Q: An arginine on a target helix, held between two acidic antibody side chains, stands out at this site. The target is a MoaD/ThiS family protein from Gammaproteobacteria.

Its sequence: MNDLSAASETREVGINLFGGFRQFRKESTLSVNMESTFTVADLRRKVAGVFADDQEALSLLKASAFATDTRVLDETETVPTDVALALLPPVCGG

The starting antibody Fv: VH: EVQLVESGGGVVQPGRSLRLSCAASEFSEGYPFSHWVRQAPGKGLEWVALIFRDGSIKYYADSVKGRFTISRDNSKNTLYLQMNSLRAEDTAVYYCARQYLEKNEPPPGMAVWGQGTTVTVSS VL: EIVMTQSPAFMSATPGDKVNISCKASQDIVDLVNWYQQKPGEAAIFIIQEADILQPGISPRFSGSGYGTDFTLTINNIESEDAAYYFCLQDFSSLYTFGGGTKVEIK

Co-folded model of the target and the binder:
């Protein structure tokens, strides 16, 4: 009903953590609050804030890809809504 | 639930090639990774390869790297394993498996498996 | 490569027993161990995710525990239909590896 309120609100975005990211978080998912429209670069910066004091986590994040259940996302593209999101570390312990 | 059916197994001589297929009974969504897993006669399970749904990410076990190629055709909902330079130690039942991803759920492991196709490499 | 070492390789149990199967990782993998059950001539069935999350449709007699390098699959009140091979799998690395397996027979 309240379209203006929904358009102006942040929304909670869940990200499934794969592989080596689990060494930095107890839970398999990470939740962050984002604007209603954001790019992969925006999401990466937000997640970097969560790991701000952990250089190992930040280094892994830099090497990692964001993906939906169907494709790896480009850094500049807008993250699709209402899809599962994954943070995929590289091989070798991620 | 989706059923996976492997095919393309057979008896071949060492050094030859085979291509395995894994067809899904229905088009389905939510599975970022597809896998091949094999089991030699009387032995345990060995992970072989994985591919991300868009083909952008592939990994191989060291035992097959350079000889096997995983691929998929999403328009046919089919996963492939091209096996070149086959060796006797590649003799196994080959299973395909899917790893699903659901919003707000922990990522499950390889939750759906096919029934397998048998590859025998002998001279 | 992360090596997963299972023990025992073989065990025999009596119905009603509590059975423990061990899986040890060559490095810290947090809780990223999955467990699979495989009956002769069949594909594996996914039973435990992330060391301790029981999968839908799997008997609550199964449970898992562990963190870091040492993991355990427990079967309480074991029944004849539980006779199978059991495998752990690590998915901490994208180069997935299985343990060597544990064959469980029921007397």
């Amino acid at each position: 009903m309240n379209d203006l309120s929904a358009a102006s609100e942040t929304r909670e975005v869940g990200i499934n953590l794969f592989g080596g990211f689990r060494q930095f978080r107890k839970e398999s998912t990470l939740s962050v609050n984002m604007e209603s429209t954001f790019t992969v670069a925006d999401l990466r910066r937000k997640v970097a804030g969560v790991f701000a004091d952990d250089q190992e986590a930040l280094s892994l994040l830099k090497a990692s890809a964001f993906a939906t259940d169907t494709r790896v996302l480009d850094e500049t593209e807008t993250v699709p809504t209402d899809v599962a999101l994954a943070l995929l570390p590289p091989v070798c312990g991620g | 639930e989706v059923q996976l059916v492997e095919s393309g197994g057979g008896v071949v001589q060492p050094g030859r090639s085979l291509r395995l297929s894994c067809a899904a009974s229905e088009f389905s969504e939510g599975y970022p990774f597809s896998h091949w897993v094999r089991q030699a006669p009387g032995k345990g399970l060995e992970w072989v390869a994985l591919i991300f749904r868009d083909g952008s990410i592939k990994y191989y076990a060291d035992s097959v790297k350079g000889r096997f190629t995983i691929s998929r055709d999403n328009s046919k909902n089919t996963l492939y394993l091209q096996m070149n330079s086959l060796r006797a130690e590649d003799t196994a039942v080959y299973y395909c498996a899917r790893q699903y991803l659901e919003k707000n759920e922990p990522p499950p492991g390889m939750a759906v498996w096919g029934q397998g196709t048998t590859v025998t490499v002998s001279s | 490569e992360i090596v997963m070492t299972q023990s025992p390789a073989f065990m025999s149990a009596t119905p009603g027993d509590k059975v423990n199967i061990s899986c040890k990782a060559s490095q810290d993998i947090v809780d990223l161990v999955n467990w699979y059950q495989q009956k002769p001539g069949e594909a594996a069935i996914f039973i435990i995710q992330e060391a301790d999350i029981l999968q839908p449709g799997i008997s609550p007699r199964f449970s898992g525990s562990g963190y870091g390098t040492d993991f355990t699959l427990t079967i309480n009140n074991i029944e004849s239909e539980d006779a199978a091979y059991y495998f752990c799998l690590q998915d901490f690395s994208s180069l997935y590896t299985f343990g060597g397996g544990t064959k469980v027979e029921i007397k």

How do they meet?

A: Every structure and effect here comes from comparing computed models, not from measurement. Numbering is sequential along each chain; antibody residues carry VH or VL, and unlabelled ones are the target's. That arginine, Arg22, pairs with VL Asp31 and VL Glu50. VH covers Phe18, Leu88 and the loop from Asp69 to Val72. Each round modifies the incumbent, the best design so far.

Q: VH Phe52 in CDR-H2 rests against Ala67, Thr70, Arg71, Val72 and Leu88. VH Glu105 in CDR-H3 grazes Asn16 and Thr29, and VL Leu95 in CDR-L3 meets Val91. Suppose someone swaps in VH Phe52Leu/VH Glu105Val/VL Leu95Arg. Is that an upgrade for binding?

A: No, a large predicted downgrade. VH Leu52 keeps only Arg71 and Val72, VH Val105 stays peripheral, and VL Arg95 trades Val91 for a hydrogen bond to the Cys92 backbone. Lost nonpolar packing may contribute.

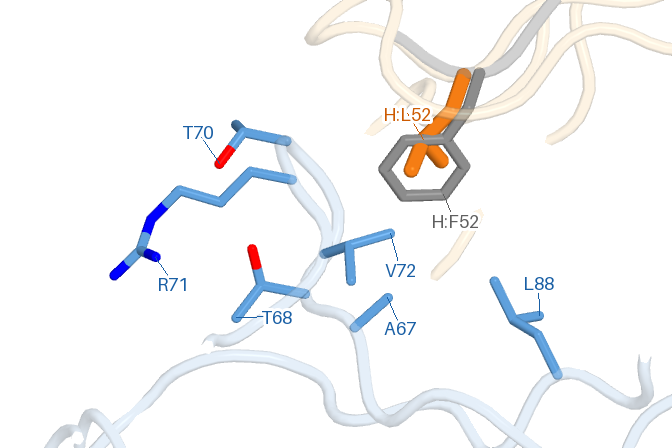
VH Phe52Leu near Ala67, Arg71, Val72 and Leu88, with the old side chain gray, the new orange and target residues blue. Here and below, any dashes link polar atoms that lie close in one sampled model; only those that persist from model to model count as bonds in the text.

Q: VH Tyr59 in CDR-H2 touches Val91, while VH Leu101 in CDR-H3 sits among Asn16, Phe18, Asp69 and Ala84. Does VH Tyr59Phe/Leu101Lys lose affinity?

A: Yes, predicted affinity falls sharply, and no reliable binding arrangement emerges. Burying a charge beside Phe18 could be costly, though the missing hydroxyl may also matter.

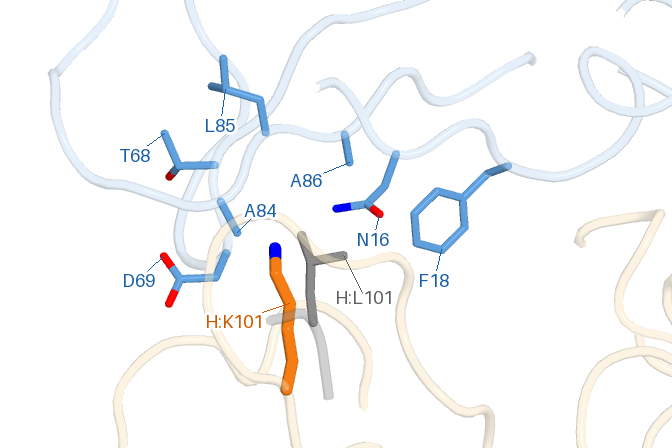
VH Leu101Lys overlaid on the earlier pose, near Asn16, Phe18, Asp69 and Ala84.

Q: VH Phe52 spans Ala67, Val72 and Leu88, and VH Pro107 in CDR-H3 lies against Asn16 and Phe18. Briefly: VH Phe52Ser/Pro107Leu and binding?

A: Impairs it, in the prediction. The antibody sits differently, VH Ser52 has no lasting contact, and VH Leu107 keeps only Phe18. Serine may be too small and polar here.

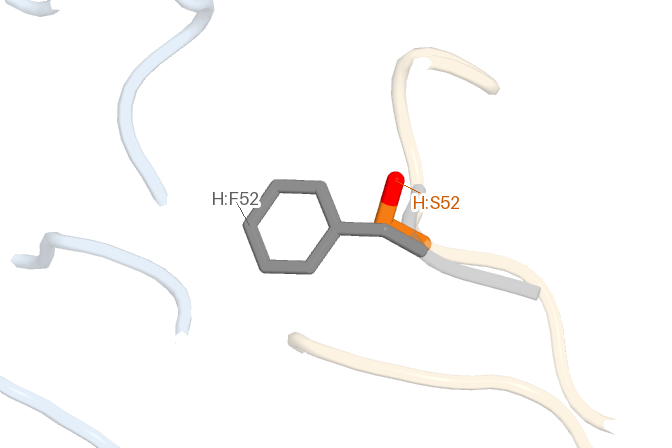
VH Phe52Ser, with the old binder overlaid on the new pose.

Q: VH Glu29 in CDR-H1 lies near the similarly charged Asp69, and VH Phe52 still covers its patch around Val72. Would replacing the incumbent with VH Glu29Pro/Phe52Met improve our hit?

A: Yes, a predicted improvement, and both carry forward. VH Pro29 skims Asp69, and VH Met52 leans on Arg71 alone. Relief of charge repulsion plausibly outweighs the reduced packing, but the effects aren't separated.

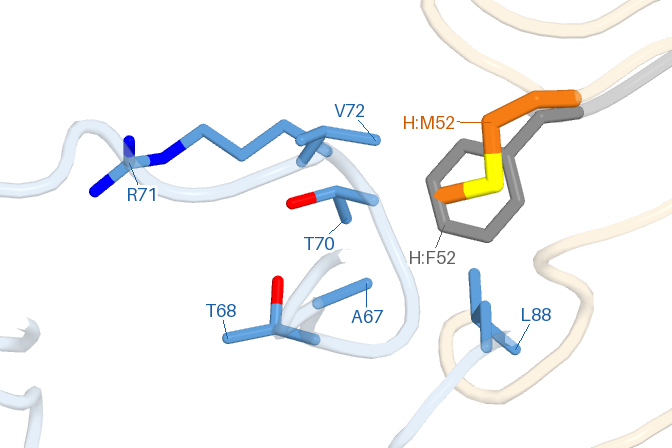
VH Phe52Met near Ala67, Arg71, Val72 and Leu88.

Q: VH Leu101 nestles by Phe18, and VH Lys103 in CDR-H3 salt-bridges Asp82 while touching Val83 and Ala84. Would VH Leu101Phe/Lys103Arg be an upgrade?

A: No, a modelled downgrade. VH Phe101 adds Thr68 and Ala86, and VH Arg103 keeps the bridge. The contacts don't explain the loss; perhaps the extra bulk fits poorly.

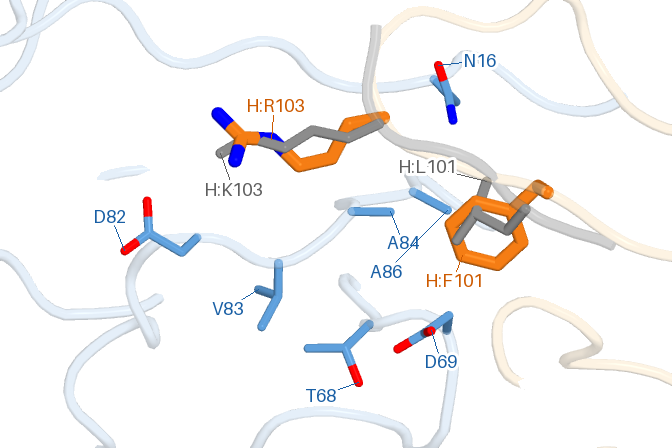
VH Leu101Phe/Lys103Arg near Asn16, Asp69, Asp82 and Ala84.

Q: The backbone of VH Gly30 in CDR-H1 hydrogen-bonds to Asp69, and VL Phe92 in CDR-L3 covers Gly20. Does VH Gly30Pro/VL Phe92Lys lose affinity?

A: Yes, computed affinity drops. VH Pro30 touches Asp69 without that bond, and VL Lys92 shifts to Gln23. Losing the backbone NH and the aromatic cover may outweigh a new salt bridge from VH Arg53 to Asp69.

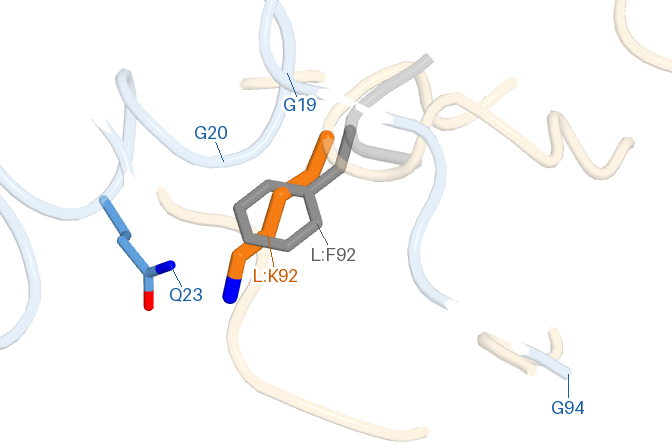
VL Phe92Lys near Gly19, Gly20 and Gln23.

Q: VH Pro32 in CDR-H1 rests on Asp69, while VL Ile53 in CDR-L2 has no regular partner. Briefly: VH Pro32Ile/VL Ile53Lys and binding?

A: Improves it, as modelled, so this becomes the incumbent. VH Ile32 also reaches Leu88, while VL Lys53 stays unengaged. VH Met52 gains Ala67, VH Arg53 bridges to Asp69, and VH Asp54 settles against Thr70. Snugger heavy-chain packing is a likely reason.

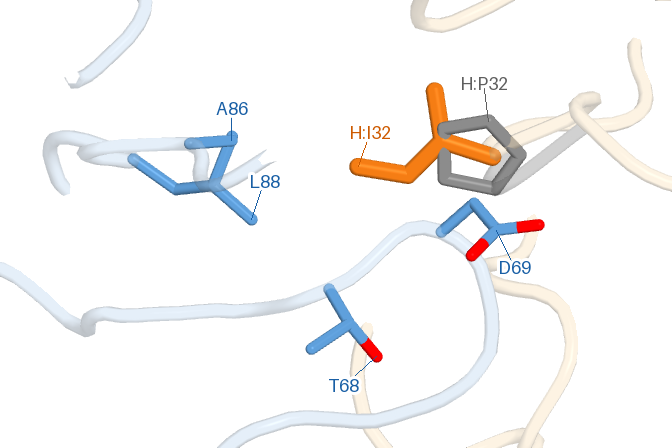
VH Pro32Ile near Asp69, Ala86 and Leu88.

Q: VH Tyr31 in CDR-H1 grazes Asp69, and VH Lys103 bridges to Asp82 and touches Ala84. Would moving to VH Tyr31Glu/Lys103Leu improve our hit?

A: No, the predicted change is lateral, and the incumbent stays. VH Glu31 remains marginal, VH Leu103 lies on Val83 and Ala84, and the recent Leu88 and Ala67 contacts lapse. Nonpolar packing may offset the lost bridge.

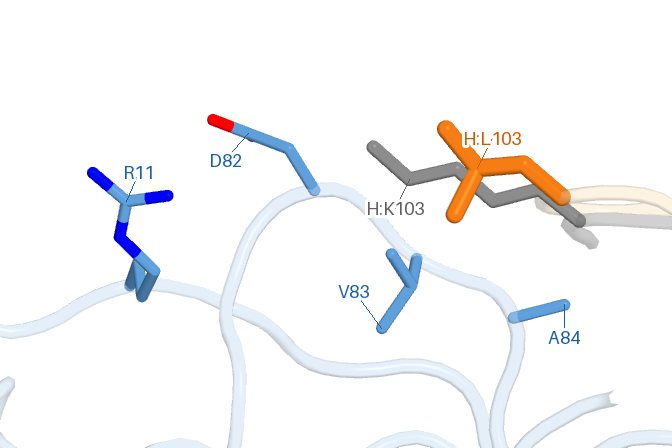
VH Lys103Leu near Asp82, Val83 and Ala84.

Q: VH Lys103 therefore keeps Asp82, and VH Glu105 brushes Asn16 and Thr29. Suppose VH Lys103Leu/Glu105Gln goes in. An upgrade?

A: No, more of a wash in the prediction, so neither is kept. VH Leu103 only skims Asp82 through Ala84, and VH Gln105 holds nothing consistently. The salt bridge seems dispensable.

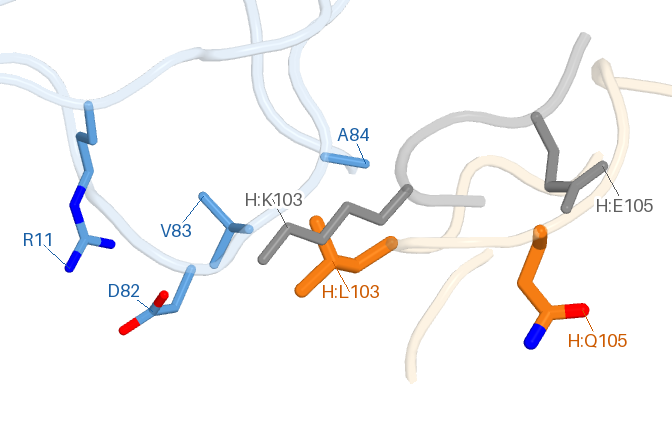
VH Lys103Leu/Glu105Gln near Arg11, Asp82, Val83 and Ala84.

Q: VH Tyr31 hardly reaches Asp69, and VH Ala111 in CDR-H3 has no stable contact. Does VH Tyr31Glu/Ala111Thr lose affinity?

A: No, predicted affinity is roughly preserved, and the incumbent stands. Both positions stay peripheral, which may explain their tolerance, although VH Ile32 loses Leu88 and VH Met52 loses Ala67.

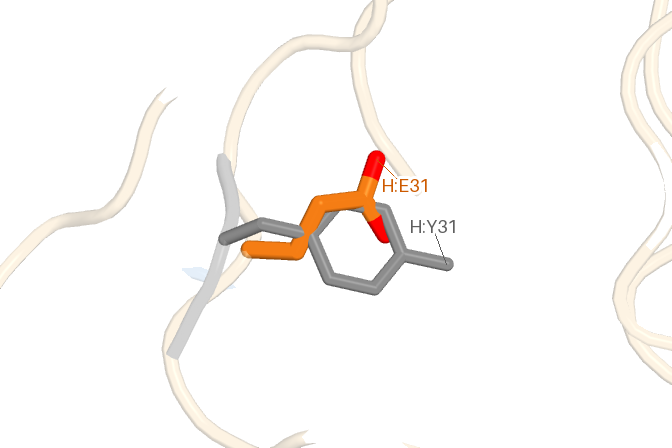
VH Tyr31Glu in close-up.

Q: VH Ile32 touches Asp69 and Leu88, and VH Pro106 in CDR-H3 meets Ser28. Briefly: VH Ile32Asn/Pro106Asn and binding?

A: Impairs it severely, by prediction. VH Asn32 keeps only Asp69, VH Asn106 disengages, and VH Met52 loses Ala67 and Val72. A polar amide probably suits Leu88 poorly, and removing proline may loosen CDR-H3.

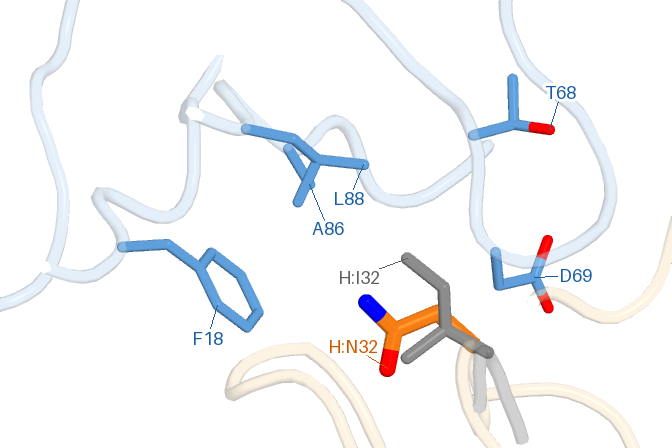
VH Ile32Asn near Phe18, Asp69 and Leu88.

Q: VH Arg53 in CDR-H2 engages Asp69 and Thr70, VH Leu101 lies by Phe18 and Ala86, and VL Phe92 covers Gly19 and Gly20. Would VH Arg53His/VH Leu101Phe/VL Phe92Ser improve on the incumbent?

A: No, a major predicted setback. VH His53 loses the Asp69 bridge, VL Ser92 scarcely reaches the glycines, and VH Asp54 loses its backbone bond to Thr70. New contacts, including VH Phe101 with Leu85, apparently cannot compensate.

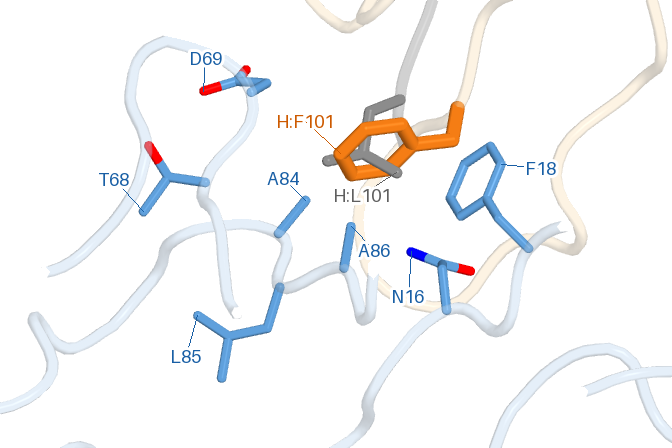
VH Leu101Phe near Phe18, Ala84, Leu85 and Ala86.

Q: VH Gly30 bonds to Asp69, while VH Asp54 in CDR-H2 touches Arg71 and hydrogen-bonds to the Thr70 and Val72 backbones. Would swapping in VH Gly30His/Asp54Thr be an upgrade?

A: No, a steep computed downgrade. VH His30 keeps its bond. VH Thr54 still bonds to Thr70, but the backbone-to-backbone pairing and the Val72 bond disappear, probably loosening the hold on this loop.

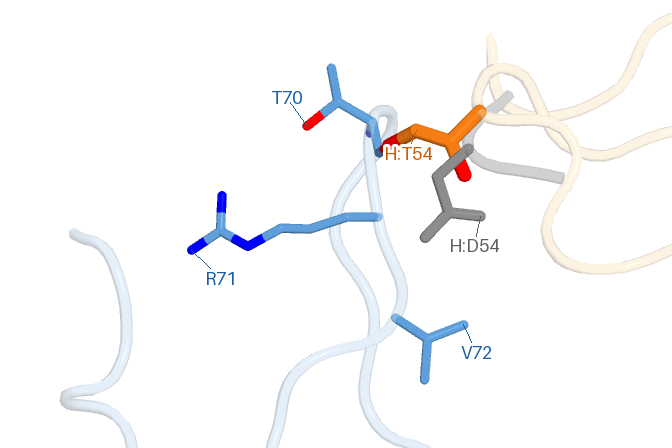
VH Asp54Thr near Thr70, Arg71 and Val72.

Q: VH Ile32 reaches Leu88, VH Leu101 adjoins Phe18, and VL Val30 in CDR-L1 meets Arg22 and Gln23. Does VH Ile32Val/VH Leu101Thr/VL Val30Asp lose affinity?

A: Yes, a large loss is expected. The antibody cannot be placed with confidence, so the new contacts are unknown. Trimming nonpolar surface across these loops may remove too much support.

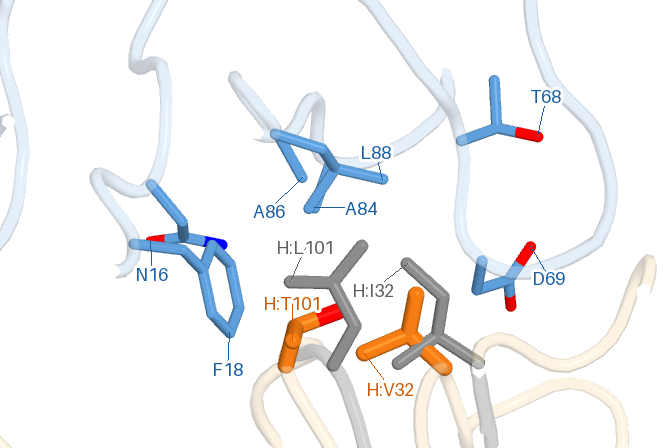
VH Ile32Val/Leu101Thr near Phe18, Asp69, Ala86 and Leu88.

Q: VH Tyr31 brushes Asp69, VH Lys103 pairs with Asp82, and VH Pro108 in CDR-H3 has no persistent contact. Briefly: VH Tyr31Glu/Lys103Leu/Pro108Ser and binding?

A: Improves it, as predicted from the models, and all three carry forward. VH Glu31 stays marginal, VH Leu103 rests on Asp82 and Val83, and VH Ser108 remains unengaged. The other two substitutions together are neutral, so VH Pro108Ser appears to tip the balance. Contacts don't explain why; altered loop flexibility is one possibility.

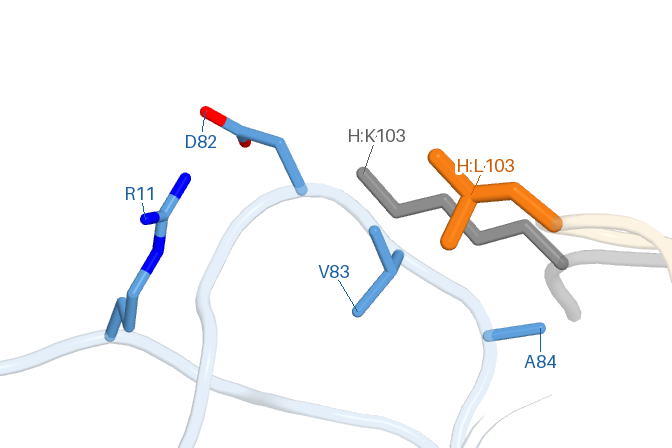
VH Lys103Leu near Arg11, Asp82, Val83 and Ala84.

Q: VH Asp54 bonds to Thr70 and Val72, VH Leu103 touches Asp82 and Val83, and VH Pro107 meets Asn16 and Phe18. Would VH Asp54Thr/Leu103Ile/Pro107Met improve our hit?

A: No, a large modelled setback. VH Thr54 loses the hydrogen bonds, and VH Ile57 leaves Val72. VH Ile103 adds Ala84 and the VH Met107 backbone bonds to Asn16, but the CDR-H2 losses seem to dominate.

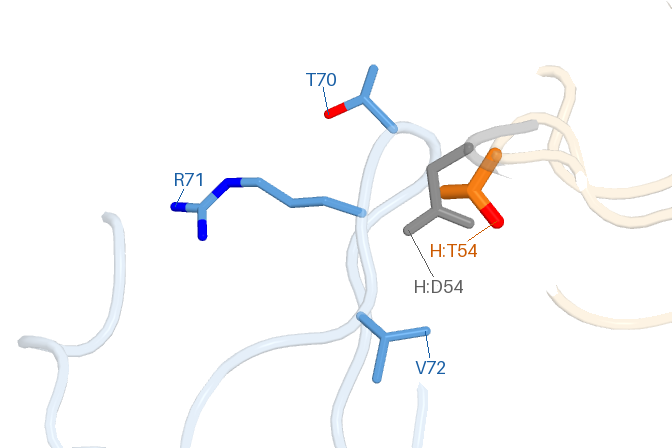
VH Asp54Thr beside Thr70, Arg71 and Val72.

Q: VH Ile32 now touches just Asp69, its neighbour VH Phe33 covers Phe18 and Leu88, and VH Pro107 also meets Phe18. Suppose someone introduces VH Ile32Tyr/Phe33Lys/Pro107Gln. An upgrade?

A: No, a severe predicted downgrade, with no dependable docking arrangement. Charged and polar groups likely suit this hydrophobic patch poorly, and tyrosine may crowd it.

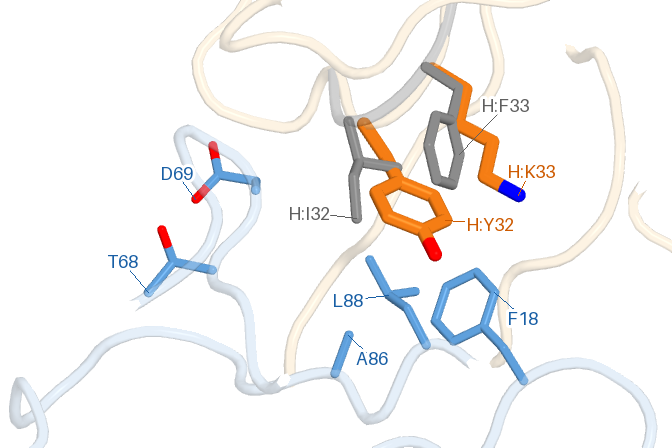
VH Ile32Tyr/Phe33Lys overlaid on the earlier pose, near Phe18, Asp69 and Leu88.

Q: VL Asp31 in CDR-L1 salt-bridges Arg22, while VL Phe92 covers Gly19 and Gly20 and shares a backbone hydrogen bond with the latter. Does VL Asp31Glu/Phe92Asp lose affinity?

A: Yes, computed affinity falls greatly. VL Glu31 leaves Arg22 and merely grazes Lys26, while VL Asp92 abandons the glycines to bond with Gln23. The bridge may need the shorter acid, and exposed glycine backbone probably suits a flat ring.

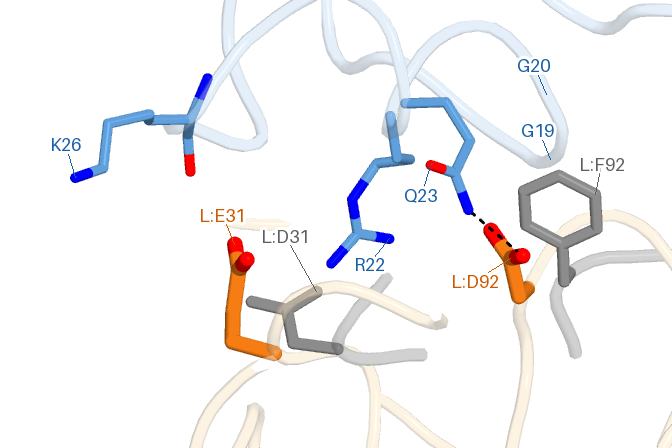
VL Asp31Glu/Phe92Asp near Gly19, Gly20, Arg22, Gln23 and Lys26.

Q: Which design is best overall?

A: The one with VH Glu29Pro/Tyr31Glu/Pro32Ile/Phe52Met/Lys103Leu/Pro108Ser and VL Ile53Lys. Its predicted binding is far better than the start's, and its interface is modelled confidently.

Its sequence: VH: EVQLVESGGGVVQPGRSLRLSCAASEFSPGEIFSHWVRQAPGKGLEWVALIMRDGSIKYYADSVKGRFTISRDNSKNTLYLQMNSLRAEDTAVYYCARQYLELNEPPSGMAVWGQGTTVTVSS VL: EIVMTQSPAFMSATPGDKVNISCKASQDIVDLVNWYQQKPGEAAIFIIQEADKLQPGISPRFSGSGYGTDFTLTINNIESEDAAYYFCLQDFSSLYTFGGGTKVEIK

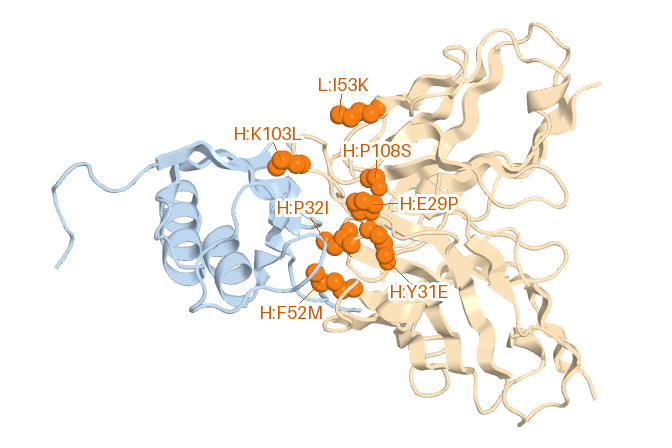
The final complex, with the target pale blue, the binder pale orange and side chains that differ from the start as orange spheres.

Q: What does this target want from a binder?

A: The predictions favor nonpolar cover around Phe18 and Leu88, from VH Phe33, VH Leu101 and VH Pro107. Along the Asp69 loop, they favor hydrogen bonds from VH Gly30 and VH Asp54, a positive VH Arg53, aliphatic VH Ile32 and no acid at VH position 29, with methionine acceptable at VH position 52. At the helix, they favor VL Asp31 and VL Glu50 around Arg22, and aromatic VL Phe92 over the glycines. The Asp82 salt bridge looks optional, and VH Ser108 seems to help indirectly.

Because substitutions come in groups, most single-position preferences are inferences. Still, the predictions argue against polar or bulkier replacements for VH Leu101, threonine for VH Asp54, polar replacements for VL Phe92, and charge against the hydrophobic patch.